# Fitting a nanobody to a gamma-butyrobetaine hydroxylase-like domain

Our target is a gamma-butyrobetaine hydroxylase-like N-terminal domain-containing protein, and the sequence here may be just one domain of it.

Target sequence: MPIPAPDRTRPLRFDYDEPQRALLVEWADGTVHRIPFPVLRRACPCAVCAGEMGSPGRFAAGPELGAGEDDLADIGLVGAYGLNAVWGDGHSTGIYTFERLRELGERAGVA

The binder is a nanobody (VHH) of 121 residues, numbered sequentially along the chain rather than by an antibody scheme.

Starting sequence: EVQLVESGGGVVQPGGSLRLSCAASGFEFGLYAFSWVRQAPGKGPEWVSAIGTLGRRIYYADSVKGRFTISRDNSKNTLYLQMNSLRPEDTALYYCAKDDGRGYYYSYTISSQGTLVTVSS

This is the structural model for those sequences.
Amino acid sequence: MPIPAPDRTRPLRFDYDEPQRALLVEWADGTVHRIPFPVLRRACPCAVCAGEMGSPGRFAAGPELGAGEDDLADIGLVGAYGLNAVWGDGHSTGIYTFERLRELGERAGVA
Amino acid sequence: EVQLVESGGGVVQPGGSLRLSCAASGFEFGLYAFSWVRQAPGKGPEWVSAIGTLGRRIYYADSVKGRFTISRDNSKNTLYLQMNSLRPEDTALYYCAKDDGRGYYYSYTISSQGTLVTVSS
């Protein structure tokens, strides 16, 4: 009998935490993460941000974020497995899997 | 089953105000973007306003800008439309629509019920 996907990677709610400038994620296992926008931006998995085909990504050297690069403007679901983030600088090509979001929340989330 | 239930409609005089609510059930409200759509008697549907999942990206039709305010409370699974300075041409059946989250090409789930707003003397 197949084991269903764990509740730890099934989101119930996304929200904007304005005081902490963080994406709030409520998970089905009861965990709530707040992922700061700079953390989320630097973890963008798209080819430009994360690198591709032997080229380093935009954040490989850890440069400071520019104007609007860490200003989360919106999100949208992608299938049943991830979300797309839209940033204030117009960047919108990254798709974060829910597994990656869980890992970011565990590693770099704030209380 | 996915349900969107609108409320808050009624009869008001021109210049009056109403606040519409859309209560969601059968799905995780806080994962989706939403819109308000209205249909006046004898006319086709007209998009009114949209709000992104996080409540930050907000859009209005030109006909309602400055008078209507869309908002949401993801902790209460509820979408709102505050309507001020109402005019007779705002008379319509108002209903909310769930954006189904399909990347570049969007589709919507729309309630068939709606809430009636009548603006008349």
């Amino acid at each position: 009998m197949p084991i269903p996907a764990p509740d730890r990677t099934r989101p119930l709610r996304f929200d904007y935490d304005e005081p902490q400038r963080a994406l709030l994620v409520e998970w089905a296992d009861g965990t709530v993460h707040r992922i700061p926008f700079p953390v989320l931006r630097r973890a963008c998995p798209c080819a430009v941000c994360a690198g591709e085909m032997g080229s380093p990504g935009r954040f490989a050297a850890g440069p400071e974020l520019g104007a609007g690069e860490d200003d989360l403007a919106d999100i949208g679901l992608v299938g049943a497995y991830g979300l797309n983030a839209v940033w204030g600088d117009g960047h919108s090509t990254g798709i974060y899997t829910f597994e990656r979001l869980r890992e970011l929340g565990e590693r770099a989330g704030v209380a | 089953e996915v349900q969107l239930v609108e409320s808050g409609g009624g009869v008001v005089q021109p210049g009056g105000s109403l606040r519409l609510s859309c209560a969601a059930s059968g799905f995780e409200f806080g994962l989706y973007a939403f819109s308000w759509v209205r249909q006046a008697p004898g006319k086709g549907p007209e998009w009114v306003s949209a709000i992104g999942t996080l409540g930050r990206r907000i859009y209005y039709a030109d006909s309602v800008k400055g008078r209507f305010t869309i908002s949401r409370d993801n902790s209460k699974n509820t979408l709102y439309l505050q309507m001020n300075s109402l005019r007779p041409e705002d008379t319509a059946l108002y209903y909310c629509a769930k954006d189904d989250g399909r990347g570049y090409y969007y589709s919507y789930t729309i309630s068939s019920q709606g809430t009636l707003v009548t603006v008349s003397s």

The site lies mostly on strands, chiefly along target residues P11 to Y16 and L72 to L77. It offers nonpolar side chains such as F14, I75 and L77, the acidic D74, and backbone groups available for hydrogen bonding.

All the structures here are predicted, and every verdict on binding is computed from them rather than measured. Each mutant makes one substitution in the best design so far, which we call the parent.

## 1. E28P

If we introduce E28P, should we expect the binder to improve? Yes, a large improvement is predicted.

Binder position 28, at the first binding loop, rests against target L12 as either glutamate or proline. Elsewhere, binder L54 gains contact with target Y16, and binder T53 loses a hydrogen bond to the backbone of target I75. These shifts hardly explain so large a gain, though proline may stiffen the loop and suit a leucine neighbour better than a charge does. We carry E28P forward.

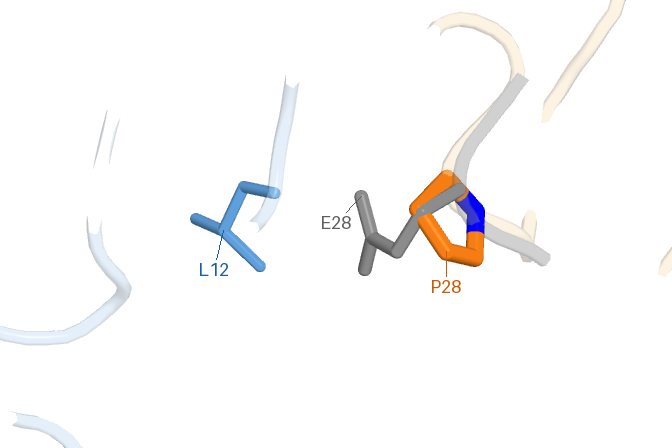
E28P beside target L12, with the old side chain in gray, the new one in orange and the target in blue. Each close-up shows one of several predicted models, with close polar atoms joined by dashes; the text goes by what most predictions agree on, which may be fewer bonds.

## 2. G52N

Is it true that G52N would leave binding unaffected? No, predicted binding drops sharply.

Binder G52, in the second loop, only grazes target D74. Asparagine presses against that aspartate and hydrogen-bonds to it, but binder L54 loses its own contact with D74. Making room for a side chain here may disturb the rest of the loop, so we keep glycine.

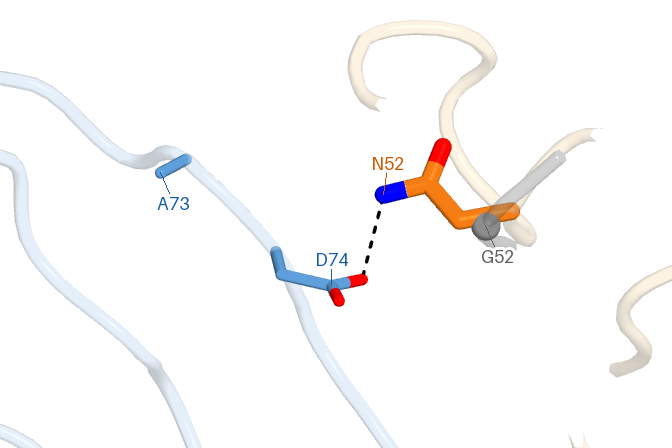
G52N with target A73 and D74.

## 3. G30Q

Would G30Q make the binder better? Probably not; it looks far worse in the prediction.

Binder G30 forms a hydrogen bond with target F14, backbone to backbone. The glutamine mutant cannot be placed reliably on the target, so its contacts are unknown. Glycine lets main chains approach closely and adopts angles that other residues find costly, and either property may matter here. The parent stays.

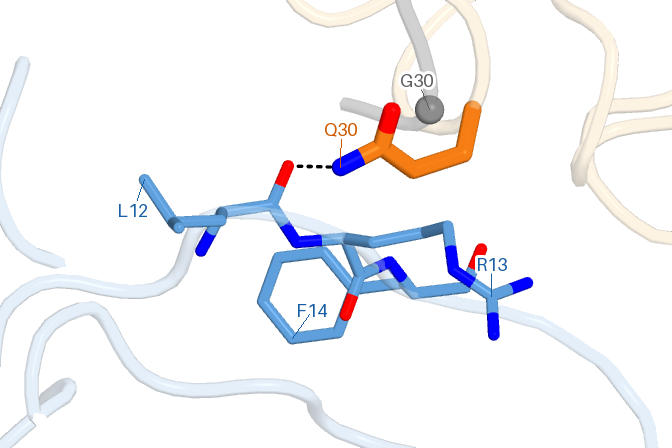
G30Q with target L12, R13 and F14.

## 4. G30F

If G30F were made, would binding suffer? Yes, it is expected to suffer badly.

A phenyl ring could in principle pack against a nonpolar patch, yet the parent's backbone bond to target F14 gives way to an uncertain binding arrangement. With both a polar and a nonpolar replacement faring poorly, the likelier problem is having a side chain there at all. We retain G30.

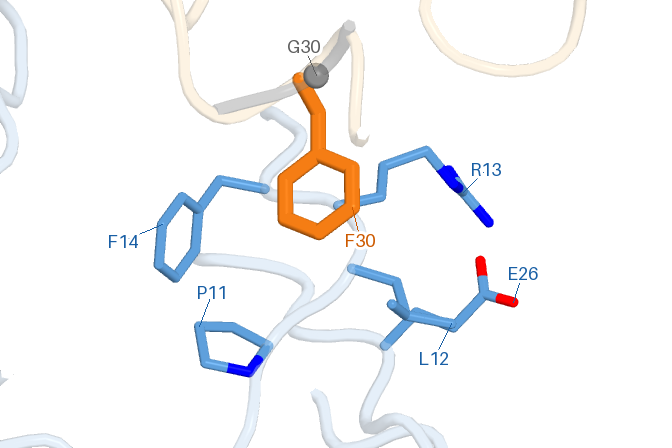
G30F laid onto the parent's pose, with target P11, L12, R13, F14 and E26.

## 5. L31Y

Put plainly, does L31Y help or harm binding? It harms predicted binding, and by a lot.

In the parent, binder L31 nestles among target P11, L12, R13, F14 and L77. With tyrosine, no trustworthy complex emerges. Its rigid ring and polar hydroxyl may be a poor match for a space that suits a smaller aliphatic group. Leucine remains.

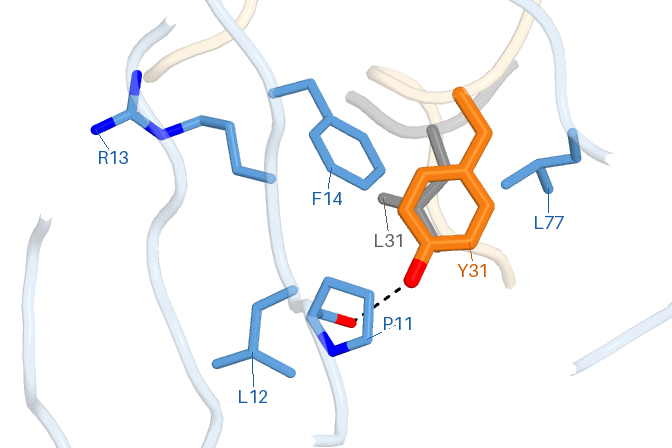
L31Y among target P11, L12, R13, F14 and L77.

## 6. T53M

Should we expect an improvement from T53M? No, expect a steep decline.

Binder T53 lies against target F14 and I75 while its backbone hydrogen-bonds to target D74. Methionine is more hydrophobic, which sounds suitable, but the mutant's position on the target is unresolved. Shape may be the issue, since threonine is short and branches next to the backbone, whereas methionine is long and flexible. We set this mutant aside.

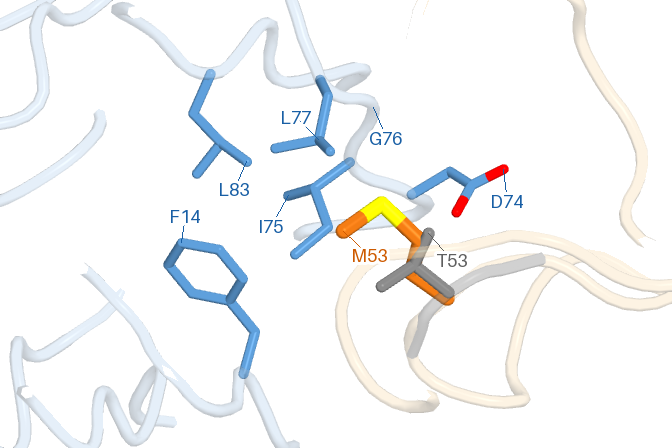
T53M with target F14, D74, I75, G76, L77 and L83.

## 7. L54R

Would L54R leave binding as it is? No, computed binding falls a long way.

Binder L54 sits at the centre of the site, touching target F14, D15, Y16 and L23 as well as L72, D74 and I75. The arginine mutant has no dependable placement. Despite the aspartates, these surroundings are largely nonpolar, and burying a long, charged side chain there is probably costly. We keep leucine.

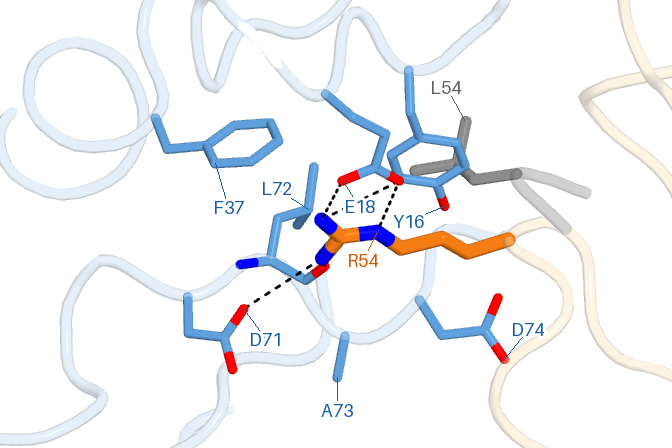
L54R with target residues including Y16, E18, D71, L72 and D74.

## 8. T53I

Would T53I make the binder better? Probably, yes; the prediction shows a clear gain.

Isoleucine preserves threonine's contacts with target F14 and I75 and its backbone hydrogen bond to D74, and it also reaches target G76. Nearby, binder R56 gains contact with target A73 and D74, including a backbone hydrogen bond to the latter.

Like threonine, and unlike methionine, isoleucine branches at the beta carbon. It plausibly preserves the loop's shape while offering more nonpolar surface. T53I joins E28P in the parent.

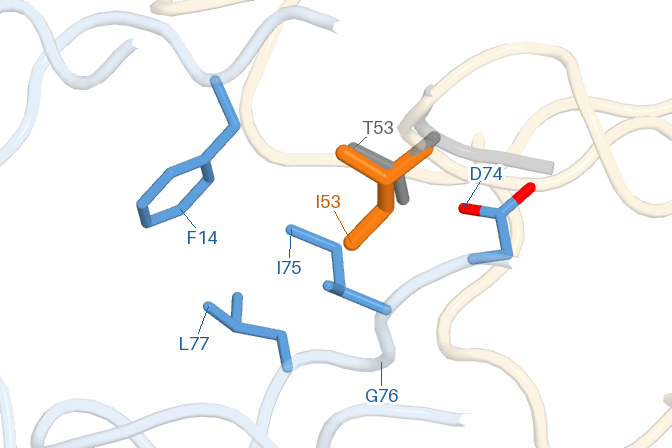
T53I with target F14, D74, I75, G76 and L77.

## 9. G52N

If G52N were made in this new parent, would binding suffer? Yes, the predicted loss is again large.

Asparagine once more turns glycine's glancing contact with target D74 into packing and a hydrogen bond, and binder R57 gains a salt bridge to D74. However, binder I53 loses both its contact with target F14 and its backbone bond to D74, and binder Y32 parts from target L77. The added polar bonds apparently cannot pay for the disturbed fit. G52 stays.

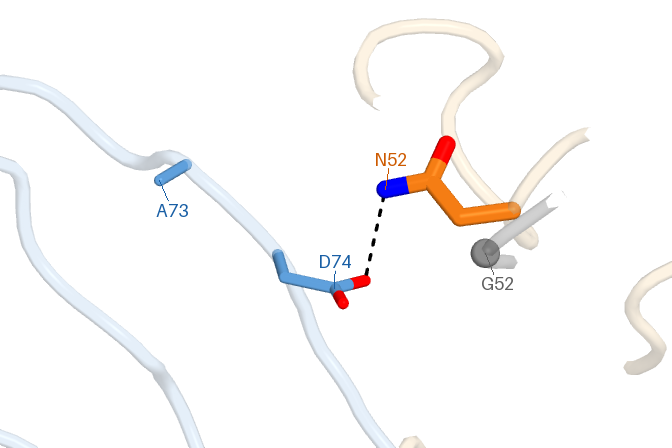
G52N in the new parent, with target A73 and D74.

## 10. I53Y

Does I53Y help binding or harm it? It does severe harm, according to the prediction.

Binder I53 fits against target F14, I75 and G76, whereas the tyrosine mutant finds no convincing way to sit on the target. An aromatic neighbour such as F14 does not guarantee room for another ring, and tyrosine is probably too bulky. We stay with isoleucine.

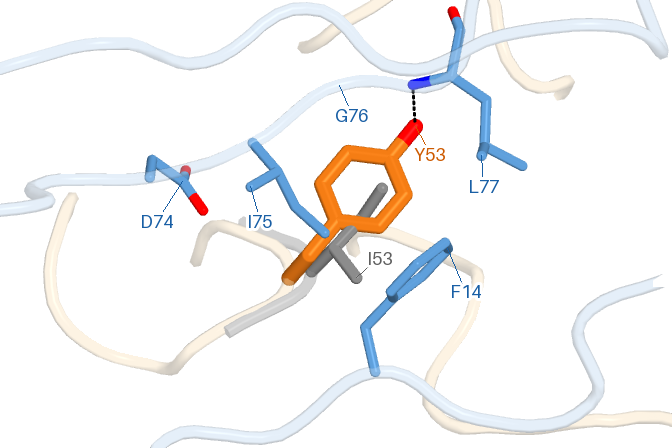
I53Y with target F14, D74, I75, G76 and L77.

## 11. T109S

If we introduce T109S, should the binder improve? No, expect no meaningful change.

Binder position 109 lies toward the end of the third loop, and neither threonine nor serine makes lasting contact with the target. Removing a methyl group there presumably leaves the interface alone. The substitution is not carried forward.

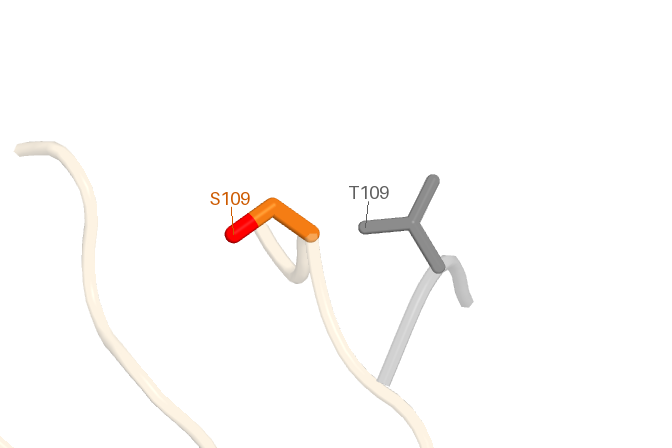
T109S with the parent laid onto the mutant's pose and no target residue near enough to draw.

## 12. L54R

Is it true that, with I53 now next door, L54R would leave binding unaffected? No, modelled binding again drops steeply.

In this parent, binder L54 has the same broad packing, including target F14, Y16, L23 and I75, plus a backbone hydrogen bond to target D74. With arginine, the complex is once more uncertain. Improving the neighbour does not seem to relax the preference for a nonpolar side chain, and L54 remains.

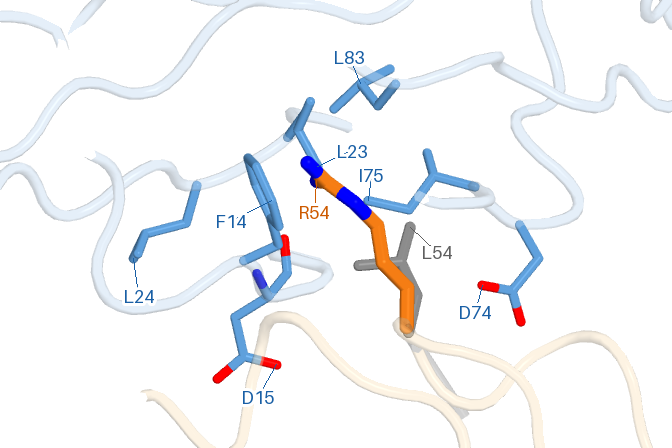
L54R laid onto the parent's pose, with target residues including F14, D15, L23, D74 and I75.

## 13. S107G

Would S107G make a better binder? Probably not; predicted binding looks unchanged.

Binder S107, also in the third loop, has no persistent partner on the target, and neither does its replacement. Glycine can loosen a loop, but any added freedom seems to matter little here. The parent is unchanged.

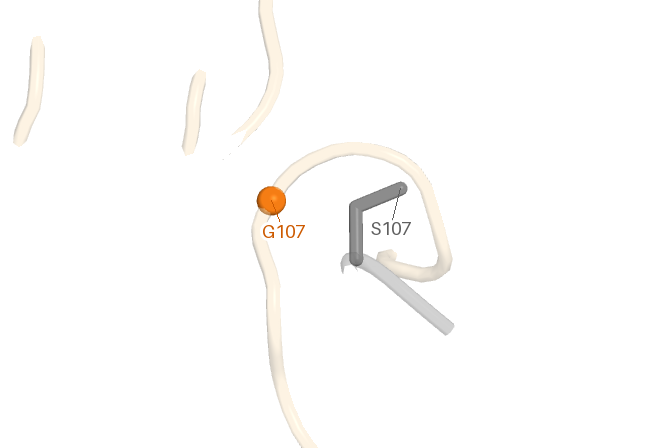
S107G with the parent laid onto the mutant's pose and no target residue within drawing range.

## 14. R56E

If we made R56E, would binding suffer? Yes, a heavy loss is predicted.

Binder R56 leans on target Y16, A73 and D74 and makes a backbone hydrogen bond to D74. Glutamate has the same backbone groups, yet this mutant cannot be positioned with any assurance. A reasonable inference is that its negative charge is repelled near D74, and its shorter chain may also pack less well. We keep arginine.

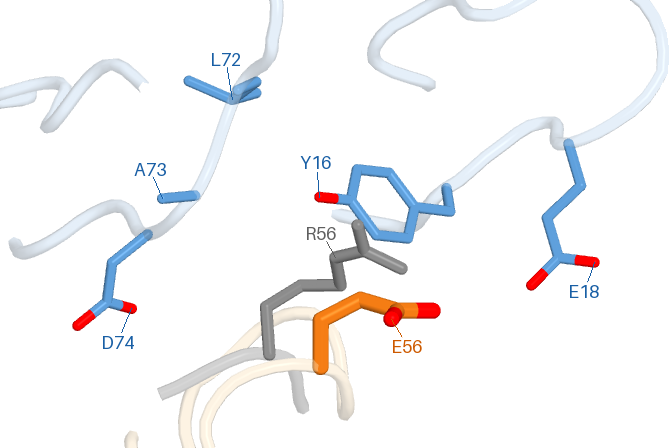
R56E with target Y16, E18, L72, A73 and D74.

## 15. I58K

In plain terms, does I58K help or harm? Neither, really; computed binding is about the same.

Although binder position 58 directly follows the interface residue R57, neither isoleucine nor lysine consistently touches the target. A positive charge seems to bring nothing merely by being near the interface in sequence. We leave I58 in place.

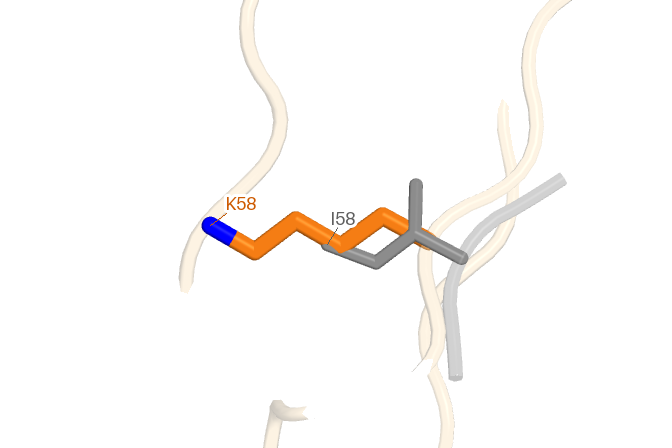
I58K, with no target residue close enough to be shown.

## 16. G30W

Should we expect G30W to improve the binder? No, expect a large decline.

Tryptophan puts the largest side chain where binder G30 bonds to the backbone of target F14, and no credible bound arrangement results. It follows glutamine and phenylalanine, strengthening the inference that this spot needs glycine's size or backbone freedom, although small replacements are untested. Glycine is retained.

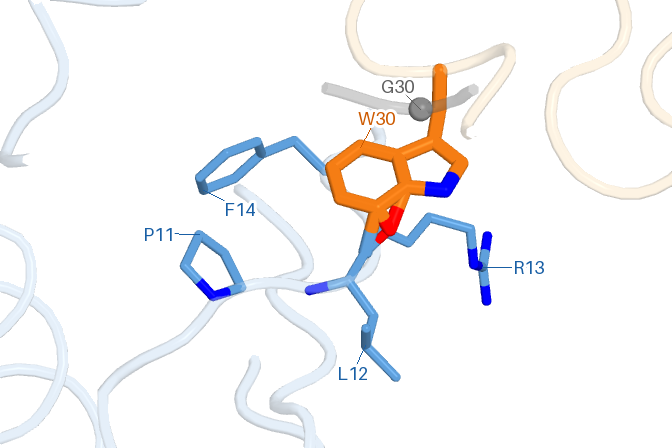
G30W with target P11, L12, R13 and F14.

## 17. I53H

Is it true that I53H would make no difference to binding? No, predicted binding falls far below the parent's.

Isoleucine presents a nonpolar surface to target F14, I75 and G76. Histidine offers a flat, polar ring instead, and the mutant's placement is left in doubt. Like methionine and tyrosine, it lacks the compact, beta-branched shape that this position appears to prefer. We keep I53.

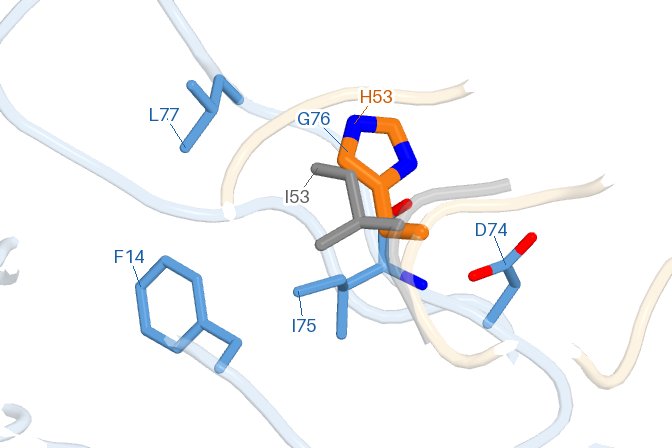
I53H with target F14, D74, I75, G76 and L77.

## What does this target want from a binder?

The best design overall carries E28P and T53I. It is predicted to bind far better than the starting nanobody, though confidence in its modelled interface is only moderate.

Final sequence: EVQLVESGGGVVQPGGSLRLSCAASGFPFGLYAFSWVRQAPGKGPEWVSAIGILGRRIYYADSVKGRFTISRDNSKNTLYLQMNSLRPEDTALYYCAKDDGRGYYYSYTISSQGTLVTVSS

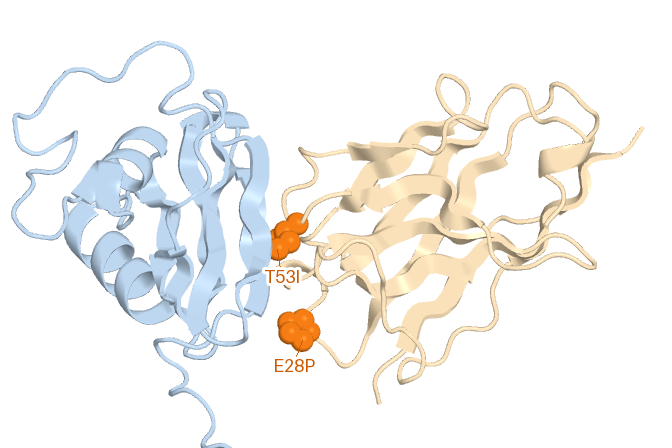
The whole final complex, with the target in pale blue, the binder in pale orange and the side chains from E28P and T53I as orange spheres.

In the binder's first loop, the predictions favor proline at 28 against target L12, glycine at 30 for the backbone bond to target F14, and leucine at 31 against target P11 to F14. In the second loop, they favor glycine at 52, a nonpolar beta-branched side chain at 53, leucine at 54 spanning both stretches of the site, and arginine over glutamate at 56.

Target D74 anchors that second loop in the model, through backbone hydrogen bonds with binder I53, L54, R56 and R57. Binder Y32 and N74 also touch the target, but like R57 they are never substituted, so their preferences remain open.

The predictions argue against bulky residues at binder position 30, tyrosine at 31, asparagine at 52, rings or a long flexible chain at 53, arginine at 54 and charge reversal at 56. The substitutions at 58, 107 and 109, which lack stable target contacts, make little difference. Overall, the predictions favor well-shaped nonpolar side chains and a close backbone fit, even over new polar bonds that disturb that fit.